# Mutations in a minibinder against putative pterin-4-alpha-carbinolamine dehydratase

The target is putative pterin-4-alpha-carbinolamine dehydratase.

Target sequence: MELTDKRCAPCEGGTPPLSGEEAQSLLQELNASAEAQKTPWTVTADERQLKKGFKLKNFVEAVDFVNRIKDVAEEESHHPDLEVGYGKVVVRLTTHAIGGLSENDFILAAKIDALRS

Starting binder sequence: MSADHLEALLRLLAEEIRSWSASERYVLELRDGWVRLRWSDPGEPAPSRASFAALFADDDPDDAEIRARIRRFRERRRARLAS

Predicted structure:
Amino acid sequence: MELTDKRCAPCEGGTPPLSGEEAQSLLQELNASAEAQKTPWTVTADERQLKKGFKLKNFVEAVDFVNRIKDVAEEESHHPDLEVGYGKVVVRLTTHAIGGLSENDFILAAKIDALRS
Amino acid sequence: MSADHLEALLRLLAEEIRSWSASERYVLELRDGWVRLRWSDPGEPAPSRASFAALFADDDPDDAEIRARIRRFRERRRARLAS
Repeated sequence: MELTDKRCAPCEGGTPPLSGEEAQSLLQELNASAEAQKTPWTVTADERQLKKGFKLKNFVEAVDFVNRIKDVAEEESHHPDLEVGYGKVVVRLTTHAIGGLSENDFILAAKIDALRS
Repeated sequence: MSADHLEALLRLLAEEIRSWSASERYVLELRDGWVRLRWSDPGEPAPSRASFAALFADDDPDDAEIRARIRRFRERRRARLAS
């Protein structure tokens, strides 16, 4: 079952974050579907965030991309932190309720990647 | 915040920044519950209330207030750089 076929599920505050090994396994799965020349997703050094930068032609295309990300995030009830500049969108994912990464972060990352194909 | 609301906000921002120079390097930060502008230039001071413009926040600013916040955000930087 591909990450994009899954749905985000509520993540209660008592749930432990993914271990570093679990996160790296999901990261390898996530990045296996990345297209050539795409910047791969990375896990931050503190193991709490999943991050990727996307390059676009200009602000209008970055806005269009952000609007599509918003639609997916609303559908999944899981929302990224976004930074938008001229021709660039940086996506950061974390599960605030548990203070770290969950499978939801990887599911949403895969669906965001799918918006580019 | 709804996808329609975000699109309207981003269109309003695009109108205001159309005349900005390439050296006016902004970043729009989108989080759950708020949207704000900051400067991304190397050497910009650490973020503070005076160093960003809140475009979506609990006070629910209307379009005119949002435009005013964007303009003040730009003018504060221009004043700082002129001093």

All structures and outcomes below are computed predictions, and none has been measured.

## 1. E7Y

The E7Y mutant is strongly disfavored by the calculation relative to the starting design. Glu7, in the binder's first helix, only grazes target Asn67, yet with tyrosine there the binder cannot be placed reliably. So faint a contact does not explain so large an effect. The starting design remains the current lead.

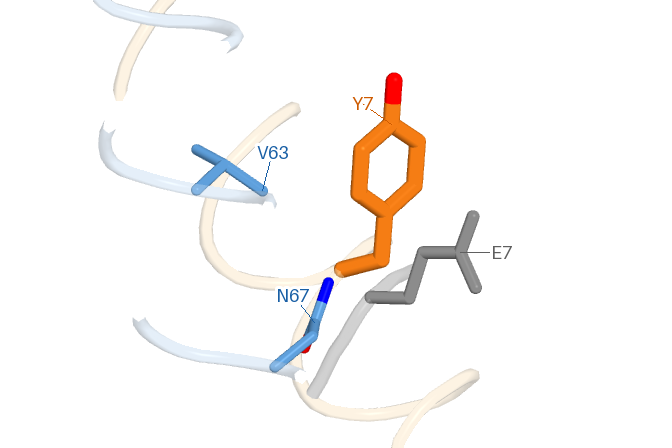
E7Y near target Val63 and Asn67, with the old side chain in gray, the new one in orange and target residues in blue. In every panel, a dashed line is a polar contact in that particular model; the text goes by what most predictions agree on, which may be fewer bonds.

## 2. L28I/L30I

Predicted affinity increases with L28I/L30I, which becomes the current lead. Both positions lie in the binder's first strand and keep their backbone hydrogen bonds to a target strand, residue 28 with Val84 and residue 30 with Leu82. Ile28 adds packing against target Phe59 and Val84, while Ile30 stays against Leu82 but gives up Val84. Elsewhere, binder Glu7 settles against target Asn67, and binder Met1 loses a backbone hydrogen bond to target Lys70.

Beta-branched side chains suit strands, so isoleucine may steady the pairing while keeping it hydrophobic. Neither mutation can be credited alone.

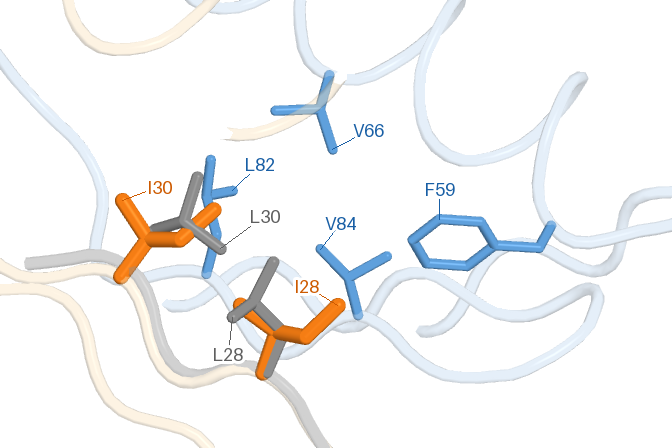
L28I/L30I with target Phe59, Val66, Leu82 and Val84.

## 3. V27W

V27W leaves predicted affinity about the same. Val27, in the binder's first strand, contacts only target Glu83, whereas tryptophan also reaches Val84, Gly85, Lys88 and Val90. Binder Pro42 gains a contact with target Glu83, and binder Tyr26 loses one with target Gly85. The wider coverage brings no evident net benefit, and Val27 is kept.

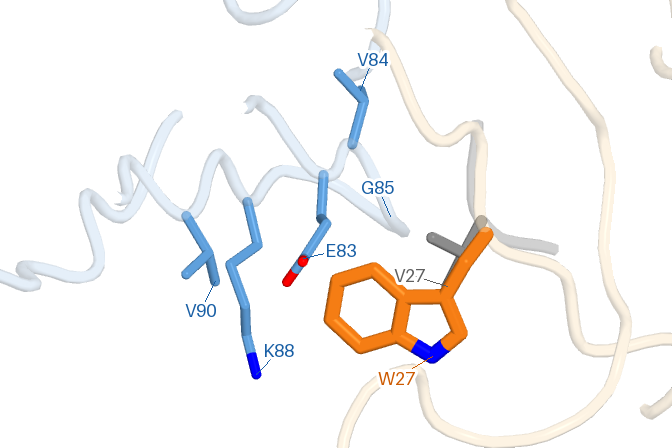
V27W with target Glu83, Val84, Gly85, Lys88 and Val90.

## 4. E7I/I28Y

The E7I/I28Y mutant is expected to be a much weaker binder than the current lead. The binder adopts a different pose, in which neither new residue keeps a consistent hold on the target. Gone are the contact of Glu7 with target Asn67 and those of Ile28 with target Phe59 and Val84, including the backbone pairing. Tyrosine may be too bulky for position 28, though the two mutations cannot be separated here.

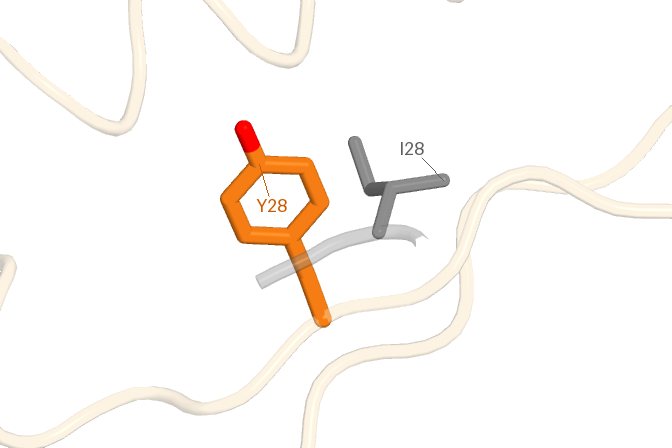
I28Y, with the earlier binder superposed on the mutant.

## 5. I28M

With I28M, predicted affinity decreases sharply. Methionine retains neither the packing of Ile28 against target Phe59 and Val84 nor its backbone hydrogen bond. The binder shifts, and its Glu7, Tyr26 and Arg31 lose contacts with target Asn67, Gly85 and Asp81, respectively. Hydrophobicity alone seems insufficient here, and a compact, branched side chain probably fits better than a long, flexible one.

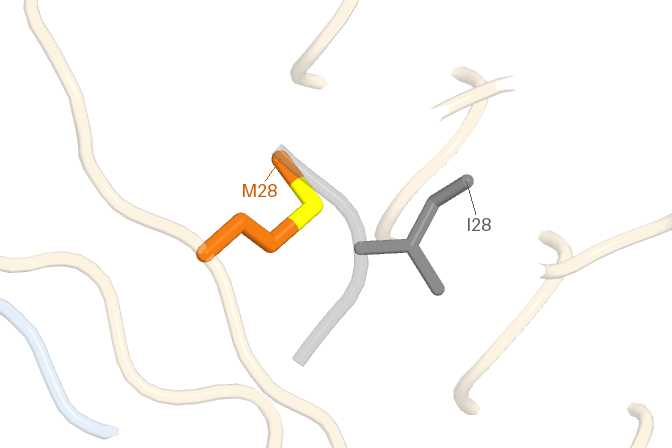
I28M, shown with the earlier binder overlaid on the mutant.

## 6. I30T

The calculation heavily disfavors I30T. Binder Ile30 both rests against target Leu82 and pairs with its backbone, while Thr30 finds no lasting partner and the binder sits in another pose. Threonine preserves beta branching but is smaller and carries a hydroxyl, which suggests that this position needs nonpolar bulk as well as a shape suited to a strand.

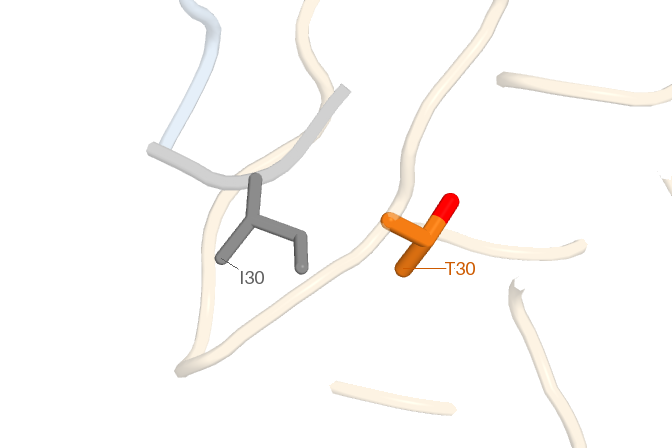
I30T in a superposition of the earlier binder on the mutant.

## 7. I17W

I17W is expected to give a weaker binder. Ile17, in the binder's first helix, lies against target Phe59. Tryptophan makes no persistent contact in its place, the pose moves, and binder Tyr26 parts from target Gly85. The indole may be too large for the space around Phe59. L28I/L30I is still the current lead.

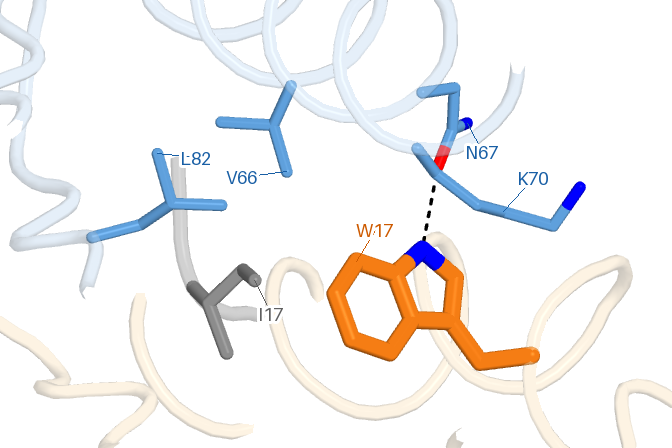
I17W with target Val66, Asn67, Lys70 and Leu82, the earlier binder superposed on the mutant.

## 8. A14L

A14L is favored by the calculation and joins L28I/L30I in the current lead. From the binder's first helix, Ala14 reaches only target Phe59. Leucine keeps that contact and extends to Val60 and Val63 on the same target helix. The gain plausibly comes from covering a nonpolar patch that a methyl group is too short to span.

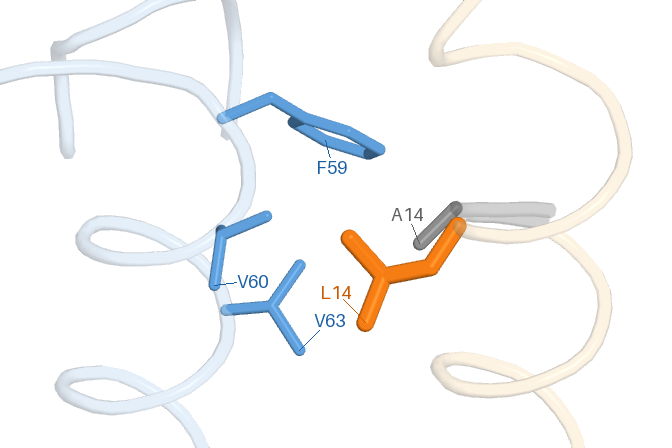
A14L with target Phe59, Val60 and Val63.

## 9. L13F

Predicted affinity decreases with L13F. In the current lead, Leu13 of the first helix only brushes target Phe59, and phenylalanine makes fuller contact with it. However, binder Leu6 loses target Lys70 and binder Tyr26 loses target Gly85. Accommodating the ring appears to cost more elsewhere than it gains locally, and Leu13 stays.

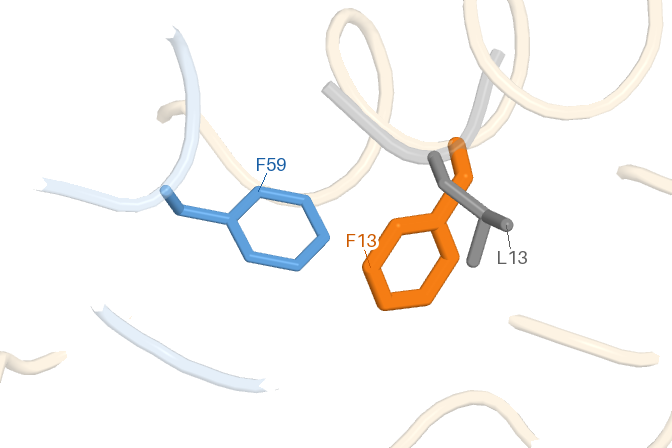
L13F beside target Phe59.

## 10. L13H

The L13H mutant is expected to bind far more weakly than the current lead. Although binder Leu13 has only marginal contact with target Phe59, histidine leaves the complex without a dependable arrangement. That contact alone does not account for the result. Since both rings tried here fare worse, leucine may suit the local packing better, with the polarity of histidine an added burden.

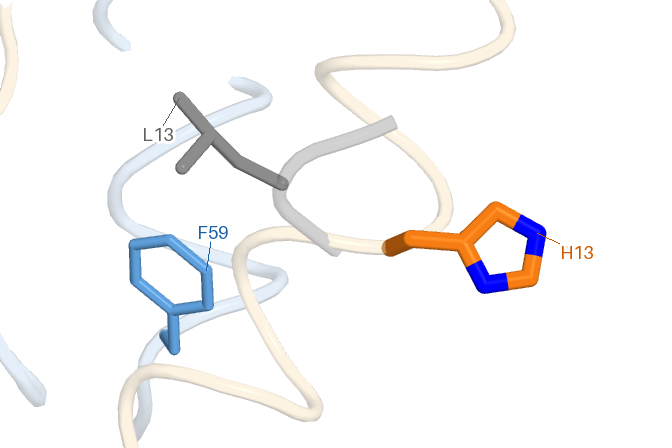
L13H beside target Phe59, with the mutant overlaid on the earlier design.

## 11. R31A

R31A causes a large decrease in predicted affinity. Arg31, in the binder's first strand, forms salt bridges with target Asp81 and Glu83 and a hydrogen bond to the backbone of Leu82. Alanine retains only a glancing contact with Asp81. Binder Ala3 and Leu10 also lose target Lys70 and Val66, respectively, although binder Met1 regains its hydrogen bond to Lys70. The polar network of arginine seems to outweigh any repulsion from nearby target Arg92.

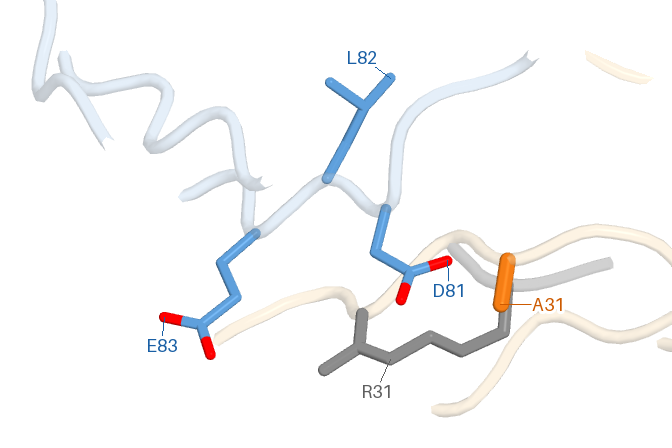
R31A with target Asp81, Leu82 and Glu83.

## 12. A3D/Y26V

The double mutant A3D/Y26V is strongly disfavored by the calculation. In the current lead, Ala3 of the first helix meets target Lys70 and Glu74, and Tyr26 of the first strand lies against target Phe59 and Gly85. The mutant has no well-defined placement. Aspartate could be repelled by Glu74, and valine lacks the reach of tyrosine, but either or both may be responsible.

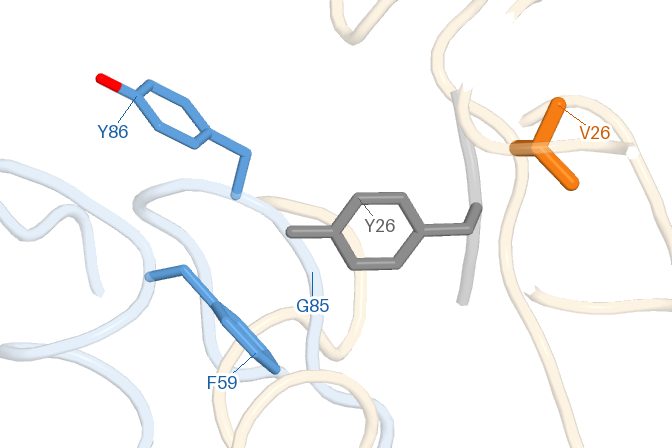
Y26V with target Phe59, Gly85 and Tyr86, the mutant overlaid on the earlier design.

## 13. E7F/E29V

A much weaker binder is expected from E7F/E29V. Glu7 in the current lead forms a salt bridge with target Lys70, while Glu29, in the first strand, sits near the like charge of target Glu83. The mutations remove both the attraction and the possible repulsion, and no reliable complex emerges. The outcome echoes E7Y and is consistent with a poor fit for aromatics at position 7, but the effect of Val29 alone is unknown.

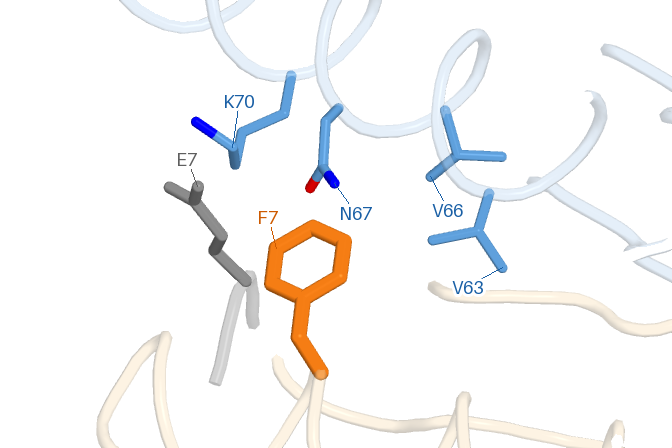
E7F with target Val63, Val66, Asn67 and Lys70, the mutant overlaid on the earlier design.

## 14. I17R/I28K

Predicted affinity decreases steeply for I17R/I28K. Binder Ile17 and Ile28 converge on target Phe59 from helix and strand, and Ile28 also pairs with the backbone of target Val84. After mutation, the binder's position is uncertain. Burying positive charges at this nonpolar site is probably costly, though the share of each is unresolved.

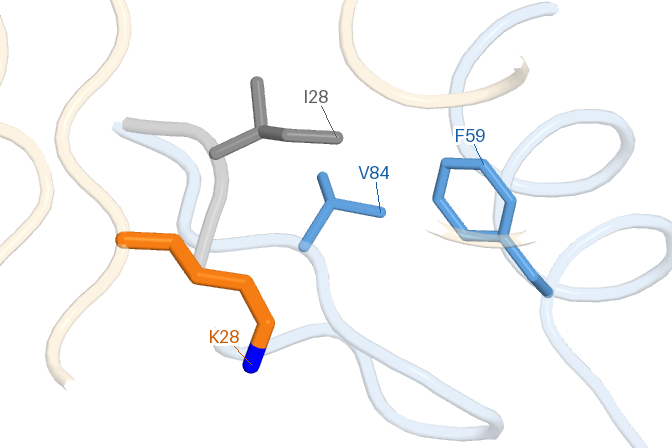
I28K with target Phe59 and Val84, the mutant overlaid on the earlier design.

## 15. A57S

The calculation favors A57S, and the mutation is carried into the current lead. Position 57 lies in a binder loop and has no sustained contact with the target as either alanine or serine. The contacts therefore offer no explanation for the improvement.

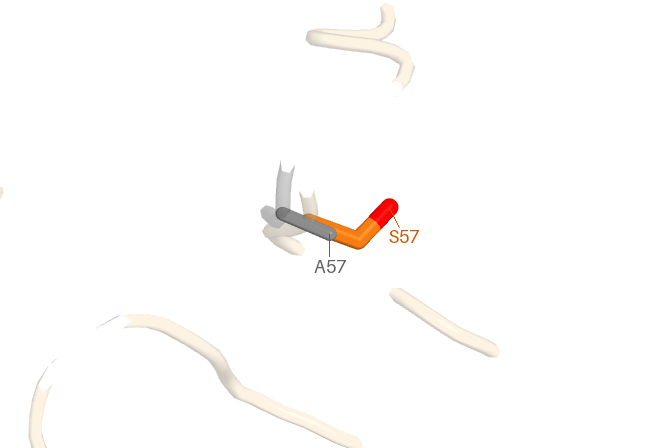
A57S, with no target residue near enough to be drawn.

## 16. Y26P/I30P

Y26P/I30P is expected to be a far weaker binder. In the current lead, Tyr26 contacts target Phe59, Gly85 and Tyr86, and Ile30 packs and hydrogen-bonds with target Leu82. With both replaced, no trustworthy pose is found. Proline lacks an amide hydrogen and fits poorly within strands, so the pair likely disrupts the binder's first strand as well as removing its side-chain contacts.

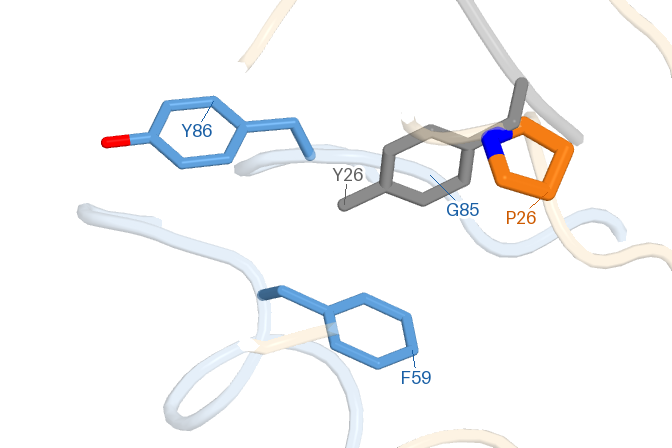
Y26P with target Phe59, Gly85 and Tyr86, the mutant overlaid on the earlier design.

## The final design and the target's preferences

The best design overall is L28I/L30I/A14L/A57S. It is expected to be a much stronger binder than the starting design, and its interface is predicted with confidence.

Final binder sequence: MSADHLEALLRLLLEEIRSWSASERYVIEIRDGWVRLRWSDPGEPAPSRASFAALFSDDDPDDAEIRARIRRFRERRRARLAS

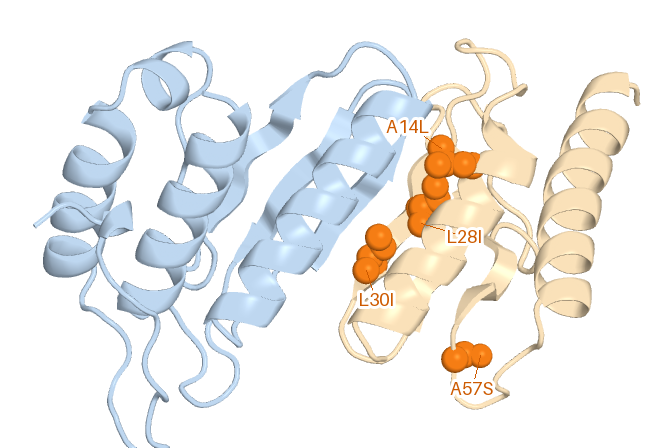
The final complex, with the target in pale blue, the binder in pale orange and side chains that differ from the start as orange spheres.

The predictions favor a binder strand that pairs with target Leu82 and Val84 through branched, nonpolar residues at positions 30 and 28, with two isoleucines the best combination tried. Next to them, they favor arginine at position 31 to engage target Asp81 and Glu83.

Around target Phe59, Val60, Val63 and Val66, they favor a hydrophobic surface built from binder Leu10, Leu14, Ile17, Tyr26 and Ile28, with leucine preferred to alanine at position 14. Nearer the start of the binder's helix, Ala3, Leu6 and Glu7 meet target Lys70, the glutamate through a salt bridge.

The predictions argue against tyrosine at binder position 7, rings at 13 and 17, methionine at 28, threonine at 30 and alanine at 31. Positive charges facing Phe59 and prolines in the pairing strand are also disfavored, although these appear only in double mutants. Tryptophan is tolerated at position 27, but its extra contacts bring no predicted gain.